The target is a nuclear transport factor 2 family protein from Nocardioides. The site is a largely helical surface, bordered by strands and loops, that mixes charged and nonpolar side chains.

Target sequence: MSTRSLVERYLDAVNTHDWATLVAVFHPDVTIQHGMTLSTSGRDKAIRLLTAVVAQFAEHEDRPTRFIVEGDSAAVEITFVGTLPDGTEITFPAADVIDTDGERITRVVSWYDTAAVVPQIRKES

Starting antibody Fv: VH: QVQLVQSGAEVKKPGSSVKVSCKASGYTFTSYSIHWVRQAPGQGLEWMGEIIPAAGVTDYNQRFKGRVTITADESTSTAYMELSSLRSEDTAVYYCARLPKLGGLYLDIWGQGTLVTVSS VL: DIVMTQTPLSLSVTPGQPASISCRSSQSLVDAFGIDQLHWYLQKPGQSPQLLIYEASKRFSGVPDRFSGSGSGTDFTLKISRVEAEDVGVYYCMQNNFDSLTFGQGTKLEIK

Computed backbone of the complex, before any changes:
């Protein structure tokens, strides 16, 4: 499976809550890092983190806007869009750096600007 | 009304296992994690692990080294915690508790607790 | 693992007087969204723990405004502006960073 196809399966699985596919695409020792402060190690913890993150939203989508693929790695520019249960809309750009071993994802790092995100969630100006 | 109702108190012998149930009502069971926390007599709170029922995904406190198994039955909206190879220091009140659906990493709803006594 | 350290471990307070409980974490509790994931619970005698303060400073529904939380990063404080008899119990701070969930040792509050 190509690196791009594996990454696309990952993003689609998160967007559609297809946790079984995440078990299939993640290496057992996969690591997840969100910004500078949050990381997990292991496939079950990675799925737990992703599940908890998306549960905050009534609707959500990571929309890939650009792929840069080099061997078993990809950088993906993403526009996140989401709706909180009270109808508040959240949007911000992000970049994911994703490593694979040729079969499964071994590392996901998501970079984004908390100054763009936190005020929207906390409804701060 | 959101509730977590646990099974009744148990008395167990060392070396046996116990399985405590936690029945959820008043919310969509499969969308939220259930956590297990215990408290030995006169002691503080100790996290044991969690389950996300929809994915069957679990996470355990390494202190229990595979003695804890957490499961869920979606058809009955019930989570279970099984602790094996019981010792006297496992005598405690065992609580289940829920994370809220919306953005919280705090335990908002707690079960009433289940006393497990391990004695010869 | 994140270590949560509470001080003091025991408080004896005259009714109507303030109380203050400190919680220190071994590392920052700021999550991916910039939120301090530090929460305060009260366990009254014979009861399950109940949530008081979430996300460092937000009072949970039904909690009296004499309870307040402050702090950020690694140092947090729970304050009771005027202690009442119903406030007796053990107070716990708790962190949840998606990877692990840990409690402080507890602070027992008694009325003298």
């Amino acid at each position: 499976m190509s690196t791009r196809s594996l990454v696309e399966r990952y993003l689609d699985a998160v967007n559609t809550h297809d946790w079984a596919t995440l078990v299939a695409v993640f290496h057992p020792d996969v690591t997840i890092q969100h910004g500078m402060t949050l990381s997990t190690s292991g496939r079950d913890k990675a799925i737990r983190l992703l599940t908890a993150v998306v549960a905050q939203f009534a609707e959500h989508e990571d929309r890939p806007t650009r792929f840069i693929v080099e061997g078993d790695s990809a950088a993906v520019e993403i526009t996140f869009v989401g709706t909180l249960p009270d109808g508040t809309e959240i949007t911000f750009p992000a970049a994911d750096v994703i490593d694979t071993d040729g079969e499964r994802i071994t590392r996901v790092v998501s970079w984004y600007d908390t100054a763009a995100v936190v005020p929207q969630i906390r409804k701060e100006s | 009304q959101v509730q977590l109702v646990q099974s009744g108190a148990e008395v167990k012998k060392p070396g046996s296992s116990v399985k405590v149930s936690c029945k959820a009502s008043g919310y969509t069971f499969t969308s939220y994690s259930i956590h297990w926390v215990r408290q030995a007599p006169g002691q503080g709170l100790e996290w044991m692990g969690e389950i996300i029922p929809a994915a069957g995904v679990t996470d355990y406190n390494q202190r229990f080294k595979g003695r804890v198994t957490i499961t869920a039955d979606e058809s009955t909206s019930t989570a279970y915690m099984e602790l094996s190879s019981l010792r006297s220091e496992d005598t405690a009140v065992y609580y289940c508790a829920r994370l809220p659906k919306l953005g919280g990493l705090y335990l908002d709803i707690w079960g009433q607790g289940t006393l497990v006594t391990v004695s010869s | 693992d994140i270590v949560m350290t509470q001080t003091p471990l025991s408080l004896s307070v005259t009714p109507g007087q303030p109380a203050s409980i400190s919680c220190r974490s071994s590392q920052s509790l700021v999550d991916a969204f910039g939120i301090d994931q530090l929460h305060w619970y009260l366990q009254k005698p014979g009861q399950s723990p109940q949530l008081l303060i979430y996300e460092a400073s937000k009072r949970f529904s039904g909690v009296p405004d004499r309870f307040s939380g402050s702090g950020s990063g690694t140092d947090f404080t729970l304050k009771i502006s005027r202690v009442e008899a119903e406030d007796v119990g053990v107070y716990y701070c708790m962190q949840n960073n998606f990877d692990s969930l840990t409690f402080g040792q507890g602070t027992k509050l008694e009325i003298k």

Numbering is sequential along each chain. Antibody residues are marked heavy or light, and unmarked residues are the target's. At the start, heavy E50, heavy D59 and light D99 form salt bridges with the basic patch of K45 and R48, while light F33 lies against V53, V117 and I121. Every structure and binding outcome here comes from computation, not experiment.

Q: What does heavy L102R with light S100W do to the starting design?

A: The pair is predicted to improve binding greatly, making this the running best. In CDR-H3, the leucine only grazes the target, whereas heavy R102 rests against H17 and A58, hydrogen-bonds to the A58 backbone and forms a salt bridge with E59. Heavy G103 and heavy G104 gain backbone hydrogen bonds to F57 and A55, respectively. Light W100 makes no lasting contact, so the arginine is the likelier contributor, though neither swap is tested alone.

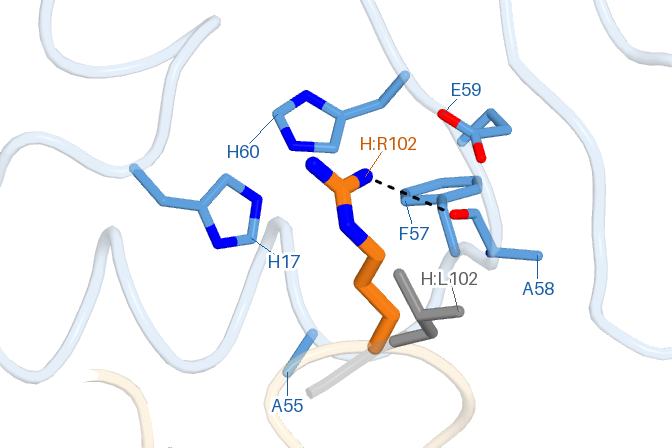
Heavy L102R near H17, A58 and E59, with the old side chain gray, the new one orange and target residues blue. The close-ups each come from a single predicted structure, whose polar contacts are dashed; the text follows the consensus of the predictions, so the two can differ.

Q: How does heavy R102F with light K58L fare?

A: This design is expected to be a much weaker binder and is set aside. Heavy F102 contacts F57, A58 and P85 but cannot pair with the charge of E59, and heavy G103 loses its bond to F57. Light K58 has only a glancing contact to give up, which suggests that the polar bonds around CDR-H3 are the greater loss.

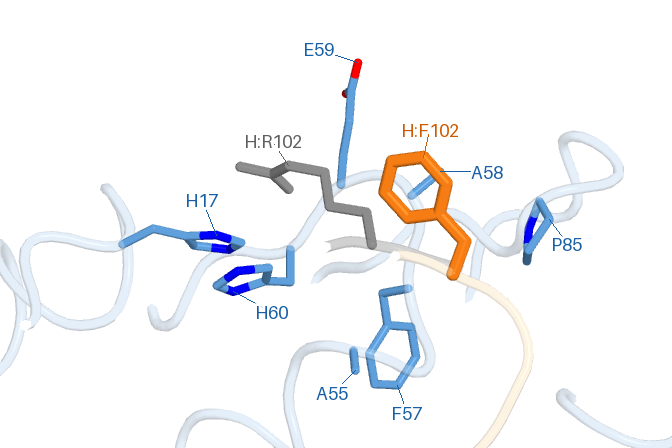
Heavy R102F beside target F57, A58, E59 and P85.

Q: What about heavy E50R with light D31N?

A: These swaps are predicted to be severely damaging and are dropped. The complex cannot be modelled reliably, so its contacts are unknown. In the running best, heavy E50 forms a salt bridge with R48, and an arginine there would plausibly turn attraction into repulsion. Light D31 merely brushes Q56.

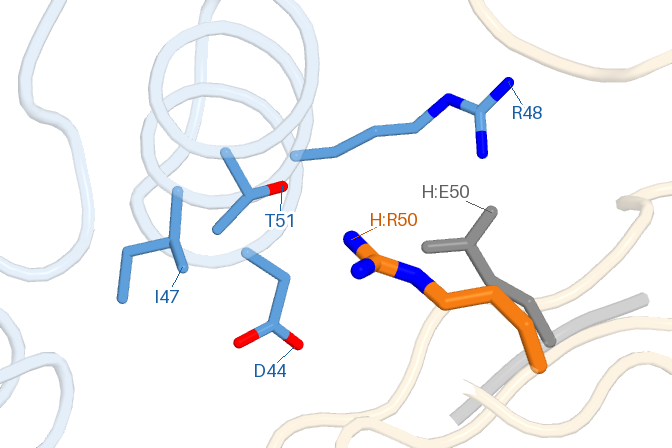
Heavy E50R with target D44, I47, R48 and T51.

Q: What follows from heavy V57I with light D36S?

A: They are predicted to impair binding, so the running best stands. Heavy I57 meets D44, I47 and R48 just as the valine does, finding no new partner for its extra carbon. Light S36 loses the aspartate's salt bridge with R122, a possible source of the decline.

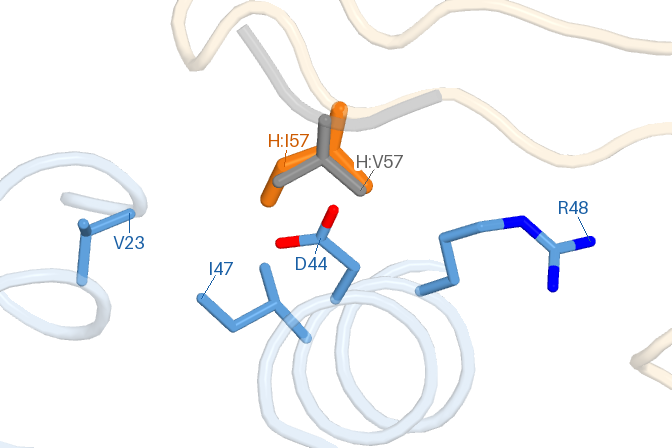
Heavy V57I among target V23, D44, I47 and R48.

Q: How does heavy G103L/L105W compare?

A: A far weaker binder is expected, and neither swap is kept. Heavy L103 trades the glycine's backbone bonds to A55 and F57 for bonds to Q56 and R122, while heavy W105 keeps the leucine's partners, A52 and Q56. The antibody shifts, separating heavy I52 and heavy V57 from R48 and breaking the bridge from heavy D59 to K45. The added bulk seems not to fit the original arrangement.

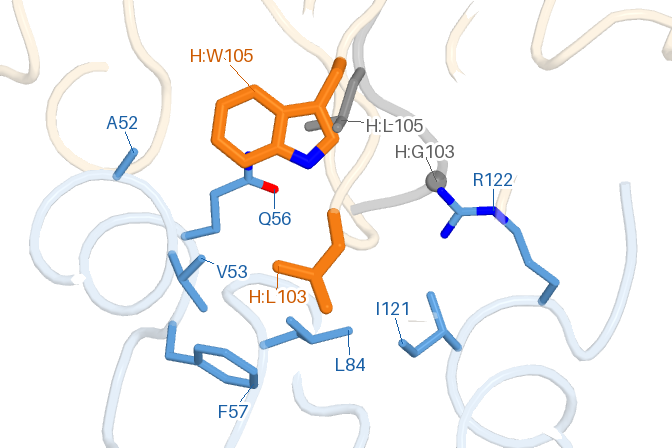
Heavy G103L/L105W near target A52, Q56, F57, I121 and R122.

Q: What happens with heavy T58A and light F98W?

A: The combination is predicted to be advantageous and becomes the running best. In CDR-L3, light F98 touches L49, A52, V53 and Q56. The tryptophan instead lies along T40, K45, R48 and L49 and adds a backbone hydrogen bond with R48. Its broad ring may suit the long lysine and arginine side chains. Heavy A58 gives up only a faint contact with D44, but its share of the result is unknown.

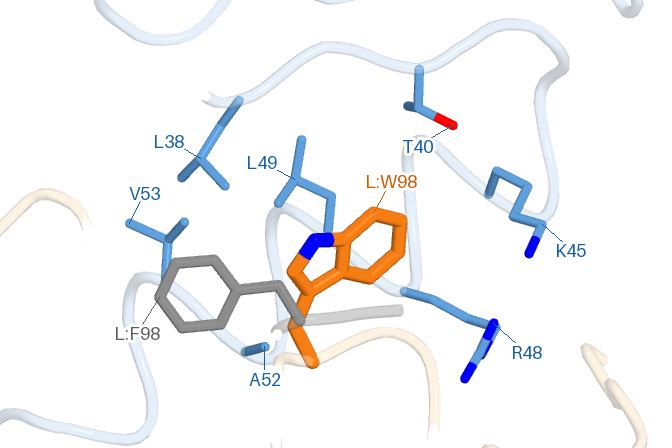
Light F98W with target T40, K45, R48 and L49.

Q: What is the effect of heavy R102Y with light D99W?

A: They are predicted to impair binding sharply and are not carried forward. Heavy Y102 contacts H17, F57, A58 and H60 but lacks the arginine's hydrogen bond to A58. Light W99 exchanges salt bridges with K45 and R48 for contact with S39, T40 and L49, and neighbouring light W98 moves toward L38, A52 and V53. Aromatic surface appears to be a poor substitute for these polar interactions.

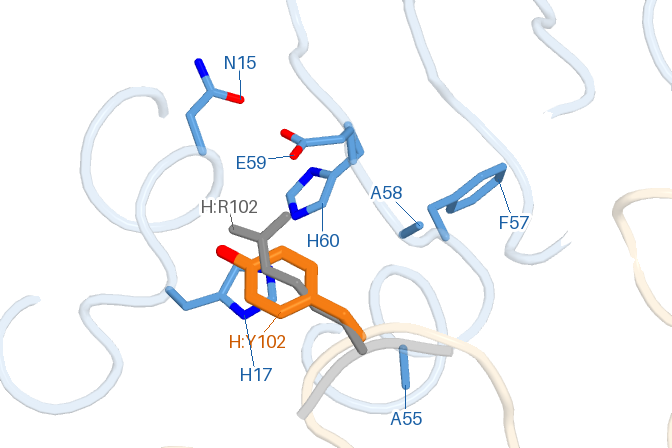
Heavy R102Y beside target H17, F57, A58 and H60.

Q: Where does heavy K101L with light D36N rank?

A: It is predicted to be tolerated, with no clear change, so the running best stays. Heavy L101 skims H17, W19, V54 and A55, whereas the lysine sits against H17. Light N36 loses the salt bridge with R122, while light F33 gains F57 and F92 and leaves Y112. Either that bridge is dispensable or other changes offset its loss.

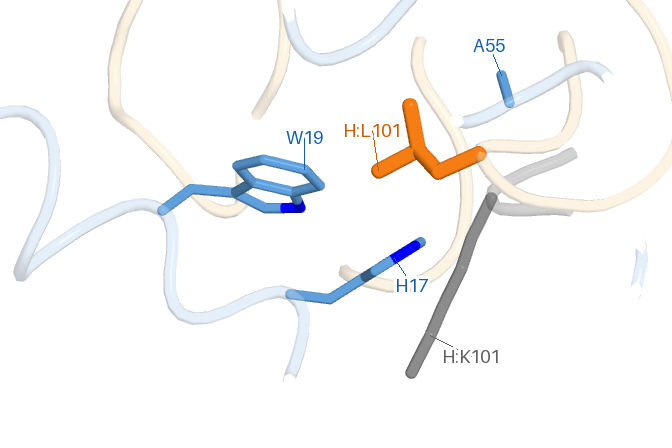
Heavy K101L near target H17, W19 and A55.

Q: And heavy L105W with light G34M?

A: This pair is predicted to be highly damaging and is discarded. Heavy W105 adds contact with A55 and a hydrogen bond to the A52 backbone, and light M34 reaches V118 while keeping its backbone bond to R122. Elsewhere, light F33 trades Y112 and V117 for F57 and F92, and light W98 leaves K45. These contacts do not readily explain so large a decline.

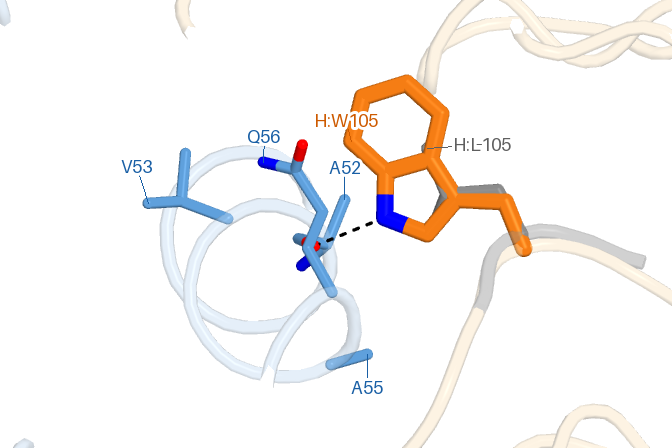
Heavy L105W with target A52, V53, A55 and Q56.

Q: What comes of heavy K101L with light F33W?

A: The design is expected to be a stronger binder and takes over as the running best. In CDR-L1, light W33 keeps V53, V117 and I121, leaves Y112, and adds Q56, F57 and F92. It also hydrogen-bonds to the V53 backbone, which a phenylalanine ring cannot do. Heavy L101 again touches the target only lightly. Its earlier appearance in a neutral pair points toward the tryptophan, without proving it responsible.

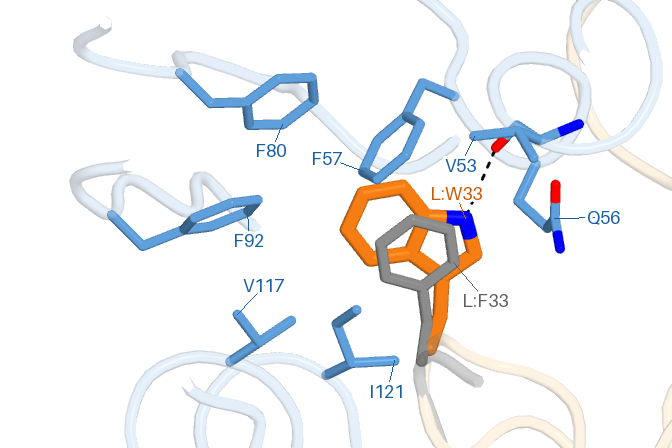
Light F33W among target V53, Q56, F57, F92, V117 and I121.

Q: How do heavy L105Y and light W33L perform?

A: Predicted binding is about the same, and the running best is retained. Light L33 keeps only F57 and I121, and heavy Y105 holds A52 and A55 but loses Q56. Heavy R102 gains a hydrogen bond to H17 and contact with A58, which may compensate. In this pairing, light W33 appears replaceable.

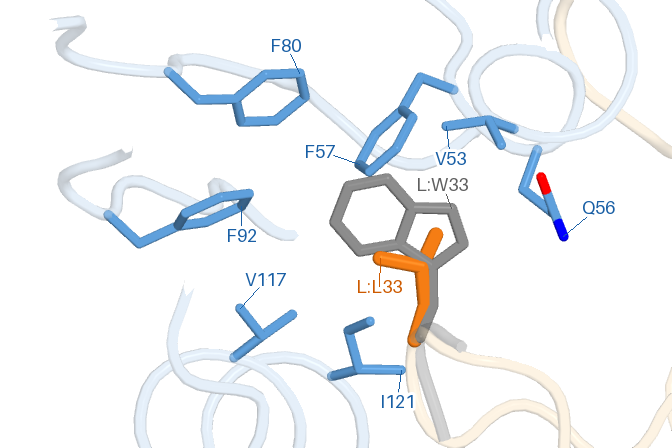
Light W33L near target V53, F57, F92 and I121.

Q: What does heavy I52W/D59Q do?

A: It is predicted to impair binding severely and is left behind. In CDR-H2, heavy W52 keeps T51 but exchanges R48 for W19, and neutral heavy Q59 cannot form the aspartate's salt bridges with K45 and R48. Heavy V57 also leaves D44, I47 and R48. A new bridge from heavy K65 to D44 apparently cannot make up for the loosened hold on the basic patch.

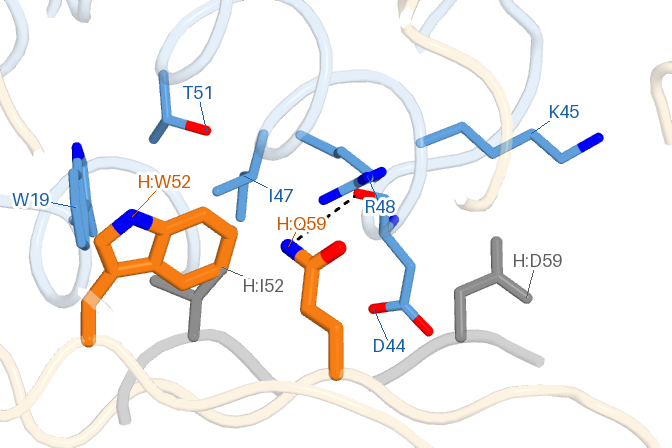
Heavy I52W/D59Q with target W19, K45, R48 and T51.

Q: How does light D31F/W33F turn out?

A: The swaps are predicted to be tolerated, about level with the running best, and are not adopted. Light F33 loses the hydrogen bond to V53 but retains most of the tryptophan's neighbours. Light F31 spreads over L38, L49, A52, V53 and Q56, where the aspartate hardly reaches Q56. The gain and loss may roughly cancel.

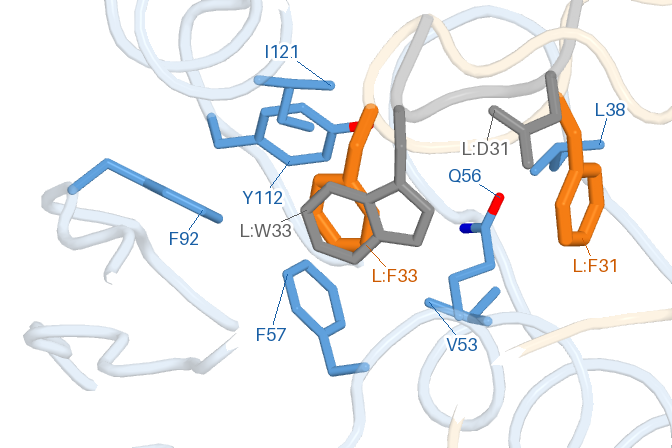
Light D31F/W33F among target L38, V53, Q56, F57, F92 and Y112.

Q: What about heavy A54W with light D36W?

A: This design is expected to be a much weaker binder and is not kept. Neither tryptophan settles against the target, whereas heavy A54 contacts W19 and light D36 grazes R122. Heavy A55 also loses W19, and heavy I52 loses R48 and T51, suggesting that a large ring disturbs the seating of CDR-H2.

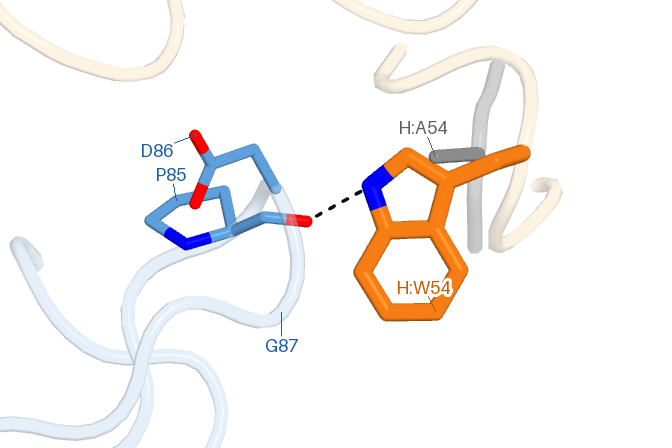
Heavy A54W with target P85, D86 and G87.

Q: Which design ranks highest overall?

A: The one carrying heavy T58A/K101L/L102R and light F33W/F98W/S100W, which is expected to be a far stronger binder than the start.

Its sequence: VH: QVQLVQSGAEVKKPGSSVKVSCKASGYTFTSYSIHWVRQAPGQGLEWMGEIIPAAGVADYNQRFKGRVTITADESTSTAYMELSSLRSEDTAVYYCARLPLRGGLYLDIWGQGTLVTVSS VL: DIVMTQTPLSLSVTPGQPASISCRSSQSLVDAWGIDQLHWYLQKPGQSPQLLIYEASKRFSGVPDRFSGSGSGTDFTLKISRVEAEDVGVYYCMQNNWDWLTFGQGTKLEIK

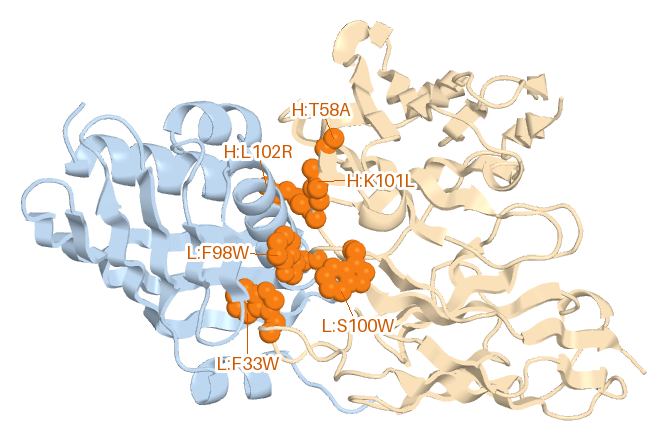
The whole final complex, with the target pale blue, the antibody pale orange and side chains that differ from the start as orange spheres.

Q: What does this target want from a binder?

A: The predictions favor complementary charges: acids at heavy 50, heavy 59 and light 99 facing the K45 and R48 patch, and arginine at heavy 102 reaching E59 and the A58 backbone. They also favor tryptophan at light 98, along R48 and L49, and a hydrophobic side chain at light 33, near F57 and I121. The top design has tryptophan there, though leucine and phenylalanine keep pace alongside other swaps.

Close to the target, small residues appear preferable: glycines at heavy 103, heavy 104 and light 34 make backbone hydrogen bonds, and alanines at heavy 54 and heavy 55 meet W19. Heavy 105 accepts leucine or tyrosine against A52 and A55, while both designs with tryptophan there fare poorly.

Because the swaps come in pairs, these assignments remain inferences. Overall, the predictions favor designs that avoid removing or reversing the acids at the basic patch, replacing heavy R102 with an aromatic ring, or crowding CDR-H2 and the contacting glycines with bulky side chains.